Biochemist: The site on this target poses a mixed problem. Greasy strand residues, phenylalanines among them, lie beside arginines, lysines and glutamates, so a binder must cover oil and answer charge at once. The target is the molybdopterin synthase sulfur carrier subunit, a small protein that carries sulfur for molybdenum cofactor synthesis. The binder is a nanobody, numbered straight along its chain rather than by an antibody scheme.

Target: MNRIKILFFATLRERAGVKSLELDIPSDMTVEGLKEKLSTDYPNLKASMHAVILTVNREYSFEEAVIPPNAEIGLFPPVSGG

Starting nanobody: QVQLVESGGGLVQAGGSLRLSCAASGLTSIPDAVGWFRQAPGKEREFVAAIIYGRIIFYADSVKGRFTISRDNSKNTQYLQMNSLKPEDTAVYYCAADVYDPEDPDKAEEYWGQGTQVTVSS

Structure prediction before any mutation:
Amino acid sequence: MNRIKILFFATLRERAGVKSLELDIPSDMTVEGLKEKLSTDYPNLKASMHAVILTVNREYSFEEAVIPPNAEIGLFPPVSGG
Amino acid sequence: QVQLVESGGGLVQAGGSLRLSCAASGLTSIPDAVGWFRQAPGKEREFVAAIIYGRIIFYADSVKGRFTISRDNSKNTQYLQMNSLKPEDTAVYYCAADVYDPEDPDKAEEYWGQGTQVTVSS
Repeated sequence: MNRIKILFFATLRERAGVKSLELDIPSDMTVEGLKEKLSTDYPNLKASMHAVILTVNREYSFEEAVIPPNAEIGLFPPVSGG
Repeated sequence: QVQLVESGGGLVQAGGSLRLSCAASGLTSIPDAVGWFRQAPGKEREFVAAIIYGRIIFYADSVKGRFTISRDNSKNTQYLQMNSLKPEDTAVYYCAADVYDPEDPDKAEEYWGQGTQVTVSS
């Protein structure tokens, strides 16, 4: 299990109900896996996760990327076309 | 106090161009994200473009290739260059800035401008 911090930006804060959170994830979890977990744990985010901009340690990341330990995850508004 | 002020909107013929500006005052740090959103009558506000952490640039699919977001950090101003405008681009355009304090997540703040009207006639 790896500890990570998630930061919600702009309108995502209202949908998540928090500005940030910390959680433990499997060491082999990918960006895609994290999006699925957040969709399950925070149903108000589910519709948004398809199109969110996700950063890992302040760099854009792709679905297959494995999330490193102690990562800072940024989630930015999901309103881009998708 | 932080203020975002948009300018540059107006009436333009289809195929024309406009450049929107958004000047920020009262910010004590460089925003973690800046962006443009728009709202047409009877529609929800939608994302247009953003610069994240000063280097990651995203556009809505409907504006890719036509719009360009940019920022001048020395003037604390962001811009939206809108080319090849279409009637469906008609909306009130809002600029936004998001400031996150990594030492205290509860101090994260979002700021919005009052909006500037863009009207594209056929």

Structural biologist: No binding has been measured here: the structures and the effects we discuss all come from a prediction model. In the starting model, the binder's Ile52 and Tyr53 cover the target's Phe76, while its Asp32 and Asp98 pair with the target's Arg58 and Arg13.

Biochemist: Start with Tyr53 in CDR2, which lies against the target's Thr55, Arg58 and Phe76. Would the nanobody bind better or worse after tyrosine 53 to phenylalanine?

Structural biologist: Neither; predicted binding is similar, so the start remains the running best. Phe53 keeps all three contacts and adds Phe9. The ring probably does most of the work here, with the hydroxyl adding little.

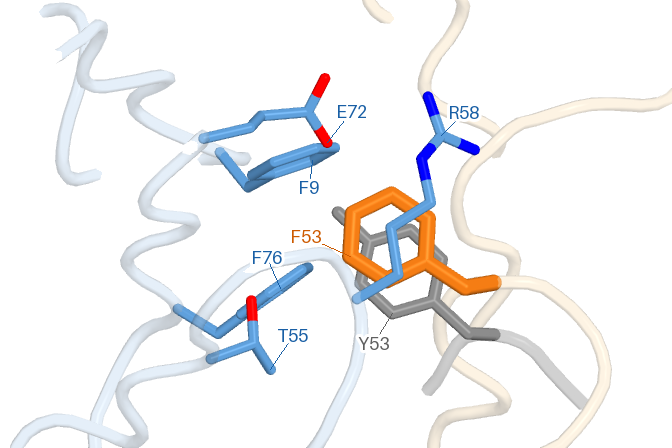
Close-up of tyrosine 53 to phenylalanine, old side chain gray and new one orange, with the target's Phe9, Thr55, Arg58, Glu72 and Phe76 in blue. Here and below, any dashes link polar atoms that lie close in one sampled model; only those that persist from model to model count as bonds in the text.

Biochemist: The next step makes three substitutions: alanine 33 to phenylalanine in CDR1, and tyrosine 100 to arginine and lysine 107 to glutamate in CDR3. Ala33 touches Phe76, Tyr100 covers Leu7 and Phe9, and Lys107 has no steady partner. Does the set make the nanobody bind the target better?

Structural biologist: Yes, predicted binding goes up, and all three are carried forward. The nanobody shifts on the target. Phe33 now covers Ala10, Phe76 and Pro77; Arg100 forms a salt bridge with Glu72, despite sitting near Arg58; Glu107 only grazes Lys19 and Ser20. Added greasy surface and a new charge pair may both help, but the step can't say which substitution matters.

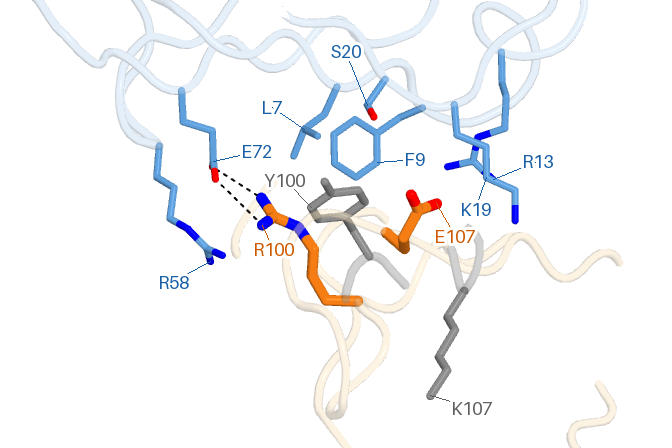
Close-up of tyrosine 100 to arginine and lysine 107 to glutamate, with the target's Leu7, Phe9, Arg13, Lys19, Ser20, Arg58 and Glu72.

Biochemist: Now isoleucine 52 to threonine, in CDR2. Ile52 packs against the target's Ile53 and Phe76. Is this variant a poorer binder than the running best?

Structural biologist: Yes, a far poorer binder by prediction, so Ile52 stays. The model no longer settles on a reliable placement, so there are no new contacts to read. Threonine is smaller and more polar, which probably suits this greasy patch less well.

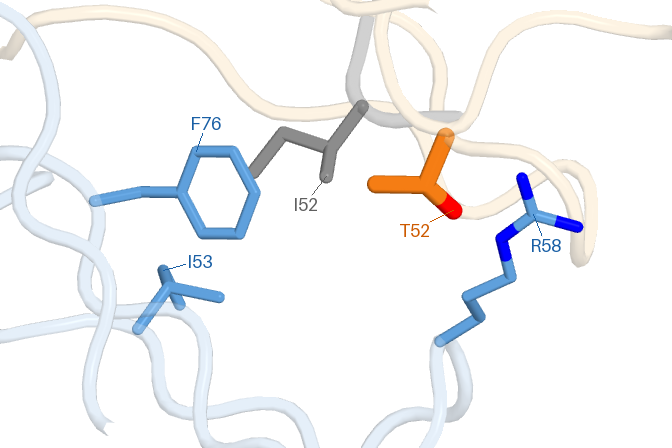
Close-up of isoleucine 52 to threonine, with the target's Ile53, Arg58 and Phe76.

Biochemist: Back to Tyr53, still against Thr55, Arg58 and Phe76. If we make tyrosine 53 to isoleucine, do we lose affinity?

Structural biologist: Yes, predicted affinity falls, and the substitution is dropped. Ile53 keeps Arg58 and Phe76 but loses Thr55, and the binder's Phe33 loses Ala10. A side chain without a ring probably covers this spot less fully.

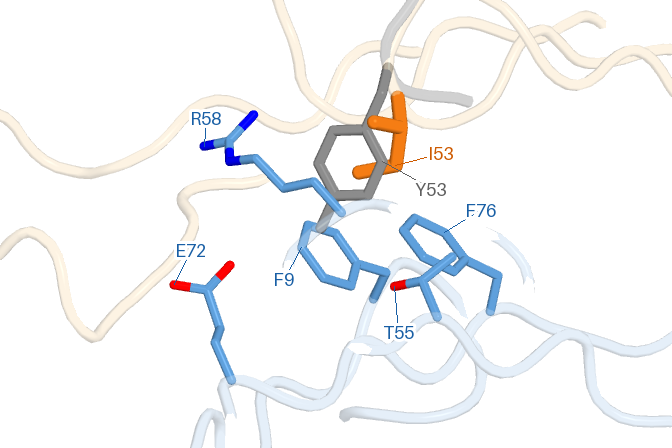
Close-up of tyrosine 53 to isoleucine, with the target's Phe9, Thr55, Arg58, Glu72 and Phe76.

Biochemist: At the end of CDR2, Phe58 packs on the target's Ile53, Tyr60 and Val79. Would phenylalanine 58 to tyrosine bind better or worse?

Structural biologist: Better, by prediction, and it joins the running best. Tyr58 keeps Ile53 and Val79, trades Tyr60 for Phe76, and its side chain hydrogen-bonds to the backbone of Pro77. Nearby, Phe37 gains Ala10 and Thr11, while Phe47 moves from Pro78 and Val79 to Pro77. The likely gain is a polar bond made without giving up the ring.

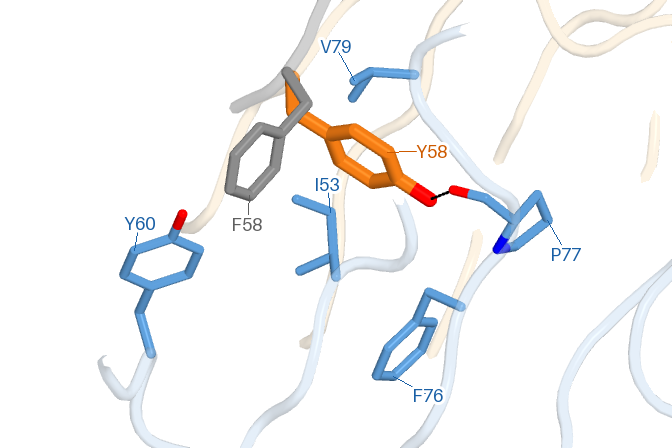
Close-up of phenylalanine 58 to tyrosine, with the target's Ile53, Tyr60, Phe76, Pro77 and Val79.

Biochemist: Another triple: isoleucine 52 to tryptophan, tyrosine 58 to isoleucine and glutamate 110 to leucine. Ile52 rests on Phe76, Tyr58 has the contacts just described, and Glu110 in CDR3 only brushes Ala10 and Arg13. Does this make the nanobody bind better?

Structural biologist: No, it is predicted to bind worse, and none of the three is kept. Trp52 spreads over Phe9, Ile53, Thr55, Gly74, Leu75 and Phe76, and Leu110 packs on Ala10. Ile58 keeps its packing but not the bond to Pro77, and Asp32 loses its salt bridge with Arg58. The extra greasy contact may not repay those polar losses, though the three effects can't be separated.

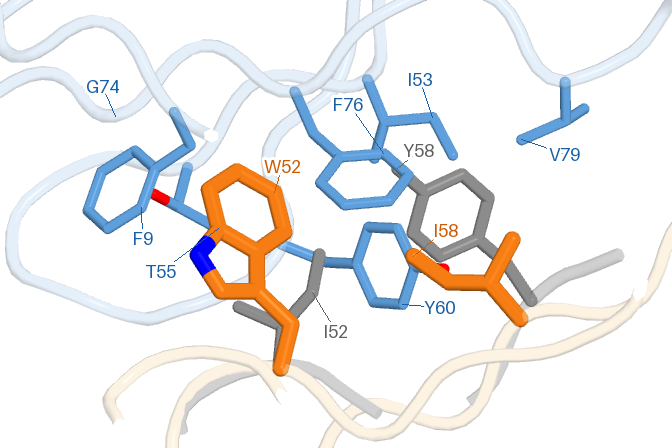
Close-up of isoleucine 52 to tryptophan and tyrosine 58 to isoleucine, with the target's Phe9, Ile53, Thr55, Tyr60, Gly74, Phe76 and Val79.

Biochemist: The background has changed, so try tyrosine 53 to phenylalanine again. Tyr53 still touches Thr55, Arg58 and Phe76. Is the variant a poorer binder than the running best?

Structural biologist: No, an equivalent binder by prediction, so the running best stands. Phe53 keeps the same three contacts; elsewhere, Asp61 loses its touch on Val79. The ring again seems to be enough.

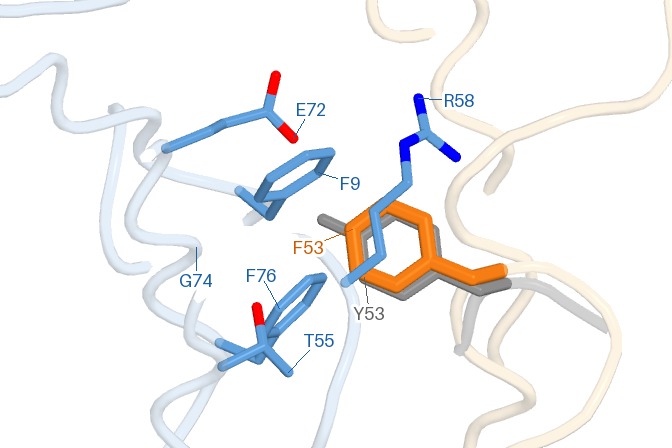
Close-up of tyrosine 53 to phenylalanine in the newer background, with the target's Phe9, Thr55, Arg58, Glu72, Gly74 and Phe76.

Biochemist: If we make tyrosine 53 to arginine, giving up a ring on Thr55, Arg58 and Phe76, do we lose affinity?

Structural biologist: Yes, predicted affinity falls sharply, and Tyr53 is retained. No dependable placement emerges. A positive charge brought close to the target's Arg58 is a plausible cause.

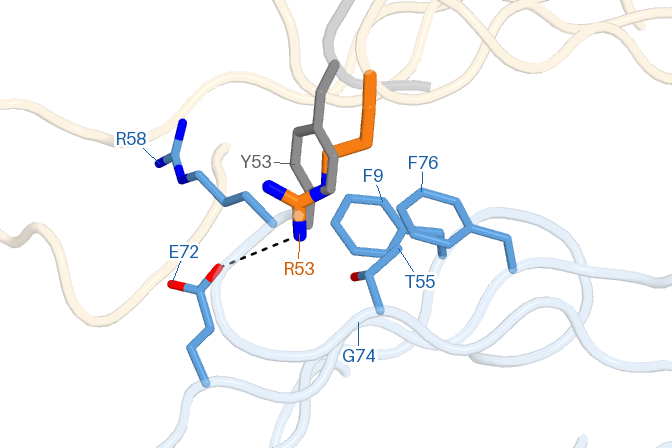
Close-up of tyrosine 53 to arginine, with the target's Phe9, Thr55, Arg58, Glu72, Gly74 and Phe76.

Biochemist: Next come tyrosine 53 to threonine, alanine 108 to glutamate and glutamate 110 to leucine together. Tyr53 has its usual three contacts, Ala108 lightly meets Arg13 and Lys19, and Glu110 lightly meets Ala10 and Arg13. Better or worse?

Structural biologist: Much worse, apparently, in the prediction, so all three are set aside. The model can't place this variant with confidence. Losing the ring at 53 may contribute, but nothing here isolates it.

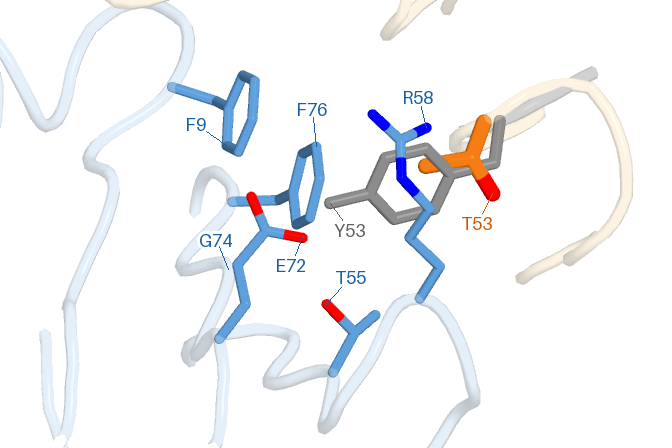
Close-up of tyrosine 53 to threonine, with the target's Phe9, Thr55, Arg58, Glu72, Gly74 and Phe76.

Biochemist: Histidine is a ring too, but a more polar one. Does tyrosine 53 to histidine, against the same Thr55, Arg58 and Phe76, make the nanobody bind better?

Structural biologist: No, it is predicted to bind far worse, and Tyr53 stays. His53 keeps all three contacts, so the trouble shows elsewhere: Tyr58 loses its bond to the backbone of Pro77, Phe47 leaves Pro77 and Phe37 leaves Ala10. Those losses probably outweigh Ala108's new backbone hydrogen bond to Arg13.

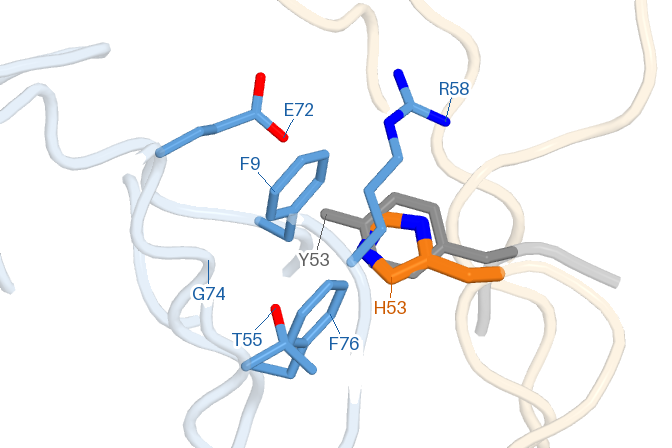
Close-up of tyrosine 53 to histidine, with the target's Phe9, Thr55, Arg58, Glu72, Gly74 and Phe76.

Biochemist: Consider isoleucine 52 to phenylalanine, where Ile52 packs on Phe76. Is that variant a poorer binder than the running best?

Structural biologist: Yes, a far poorer one by prediction, and Ile52 is kept. Phe52 reaches both Ile53 and Phe76, yet Tyr58 again loses its bond to Pro77, Phe47 leaves Pro77 and Phe37 leaves Thr11. The larger side chain may be crowding its neighbours.

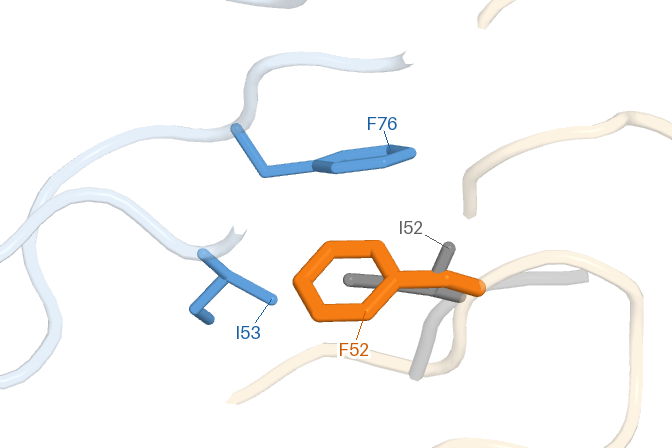
Close-up of isoleucine 52 to phenylalanine, with the target's Ile53 and Phe76.

Biochemist: In CDR3, Ala108 only skims Arg13 and Lys19. If we make alanine 108 to valine, do we lose affinity?

Structural biologist: No, we gain it, by prediction, and Val108 is carried forward. It packs on Phe9, and its backbone hydrogen-bonds to Arg13. Asp32 also reaches Phe9 and Tyr53 bonds to Thr55, while Asp98 gives up its salt bridge with Arg13. A slightly larger greasy side chain probably suits Phe9.

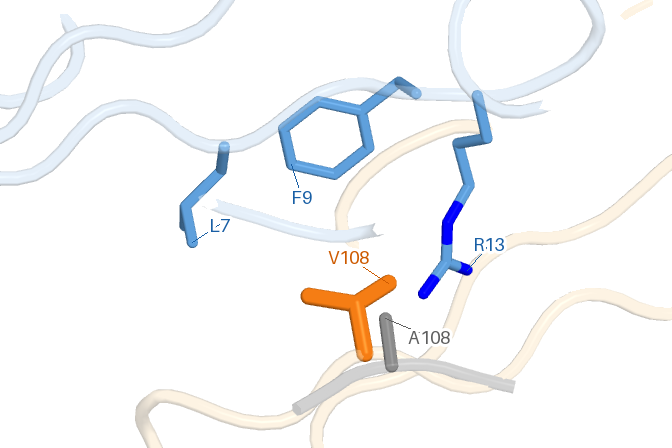
Close-up of alanine 108 to valine, with the target's Leu7, Phe9 and Arg13.

Biochemist: Now tyrosine 53 to asparagine, aspartate 98 to threonine and arginine 100 to isoleucine. Tyr53 packs as before and bonds to Thr55; Asp98 packs on Phe9 and bonds to the backbone of Ala10; Arg100 pairs with Glu72 near Arg58. Better or worse?

Structural biologist: Far worse, by prediction, and the running best is unchanged. No trustworthy placement results. The set removes a ring and two charges, any of which could matter, but their shares are unknown.

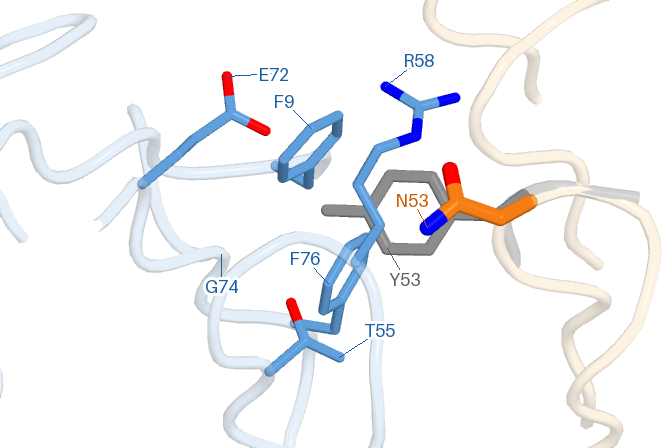
Close-up of tyrosine 53 to asparagine, the variant laid onto the earlier design's pose, with the target's Phe9, Thr55, Arg58, Glu72, Gly74 and Phe76.

Biochemist: Glu110 now packs on Ala10 and forms a salt bridge with Arg13. Does glutamate 110 to threonine make the nanobody bind better?

Structural biologist: Yes, predicted binding goes up, and Thr110 enters the running best. It hydrogen-bonds to Arg13, and Asp98 regains its salt bridge with that arginine. The bonds from Tyr53 to Thr55 and from the backbone of Val108 to Arg13 disappear. Perhaps removing one acid leaves Arg13 freer to pair with Asp98.

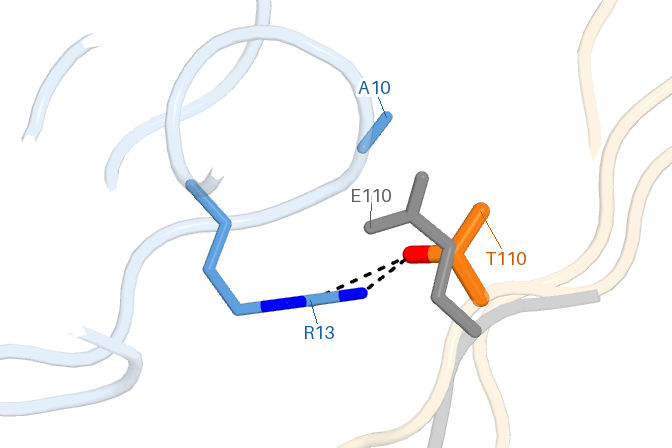
Close-up of glutamate 110 to threonine, with the target's Ala10 and Arg13.

Biochemist: Glu107 now forms a salt bridge with Lys19. Is the glutamate 107 to tyrosine variant a poorer binder than the running best?

Structural biologist: Yes, a poorer binder by prediction, so Glu107 remains. Tyr107 still packs on Lys19 but can't offer a negative charge, and Asp98 loses its salt bridge with Arg13. Losing charge pairing is the likely cost.

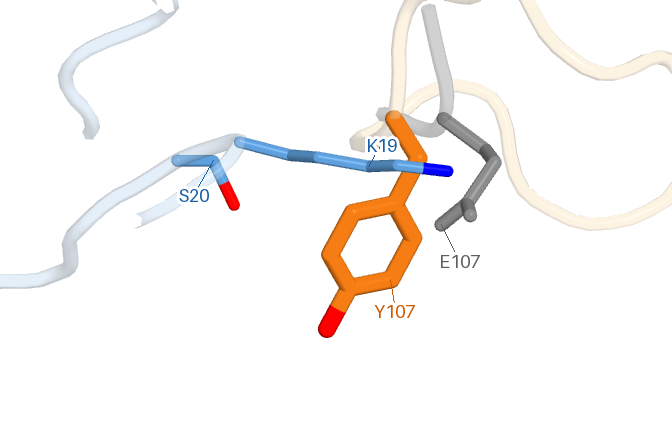
Close-up of glutamate 107 to tyrosine, with the target's Lys19 and Ser20.

Biochemist: Tyrosine 53 to phenylalanine once more, in this newer background, with Tyr53 on Thr55, Arg58 and Phe76. Do we lose affinity?

Structural biologist: Yes, this time predicted affinity falls, and Tyr53 stays. Phe53 keeps all three contacts. The only other listed change is that Asp106 moves away from Glu72, which should relieve repulsion, so the contacts don't explain the drop.

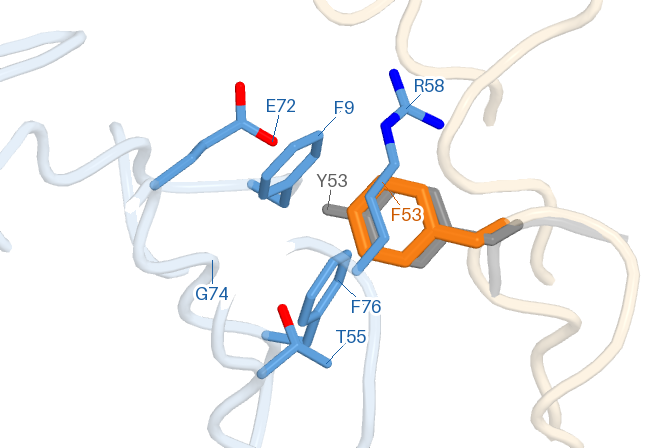
Close-up of tyrosine 53 to phenylalanine in the current background, with the target's Phe9, Thr55, Arg58, Glu72, Gly74 and Phe76.

Biochemist: Asp98 packs on Phe9 and Ala10, bonds to the backbone of Ala10 and pairs with Arg13. Would aspartate 98 to glutamate, with the same charge on a longer side chain, bind better or worse?

Structural biologist: Far worse, by prediction, and Asp98 is kept. Glu98 retains every one of those contacts, and Phe33 even gains Phe9. The contacts don't account for the fall; the extra length may simply fit less well.

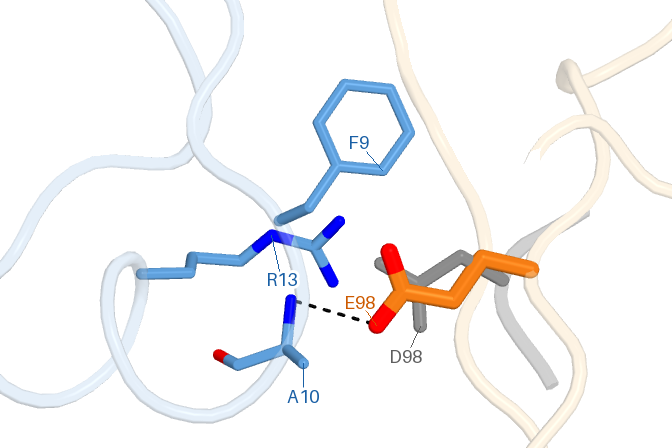
Close-up of aspartate 98 to glutamate, with the target's Phe9, Ala10 and Arg13.

Biochemist: So which design stands at the end?

Structural biologist: The one carrying Phe33, Tyr58, Arg100, Glu107, Val108 and Thr110. It is predicted to bind far better than the start, with a confidently modelled interface.

Final nanobody: QVQLVESGGGLVQAGGSLRLSCAASGLTSIPDFVGWFRQAPGKEREFVAAIIYGRIIYYADSVKGRFTISRDNSKNTQYLQMNSLKPEDTAVYYCAADVRDPEDPDEVETYWGQGTQVTVSS

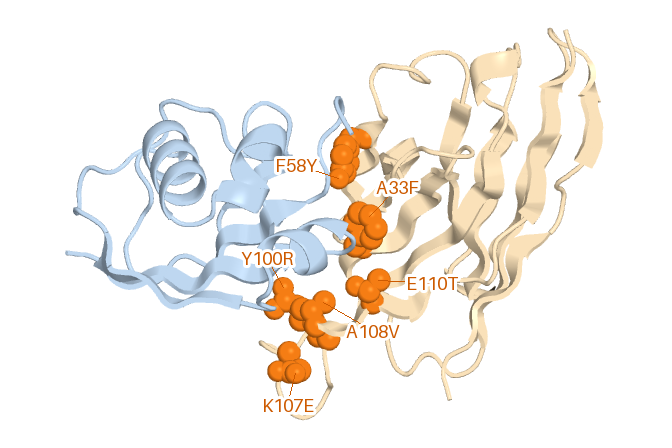
The whole final complex, target pale blue and nanobody pale orange, with side chains that differ from the start as orange spheres.

Biochemist: What, then, does this target want from a binder?

Structural biologist: Around Phe76, the predictions favor isoleucine at 52: threonine and phenylalanine both fare far worse, and tryptophan fails in a mixed set. At 53 they favor tyrosine. Phenylalanine matches it in two backgrounds but not the latest, while isoleucine, histidine and arginine all lose. At 58, tyrosine combines packing with a bond to the backbone of Pro77.

Biochemist: And on the charged side?

Structural biologist: They favor aspartate at 98, facing Arg13 and Ala10, and not the longer glutamate. Glutamate at 107 suits Lys19 better than tyrosine does. Valine at 108 suits Phe9, and threonine at 110 does better than glutamate beside Arg13. Phe33 and Arg100 look useful against Phe76 and Glu72, but they arrived together, so their separate worth is unsettled. The things to avoid are a positive charge at 53 beside Arg58, a change of size at 52, and trading polar partners for greasy bulk alone.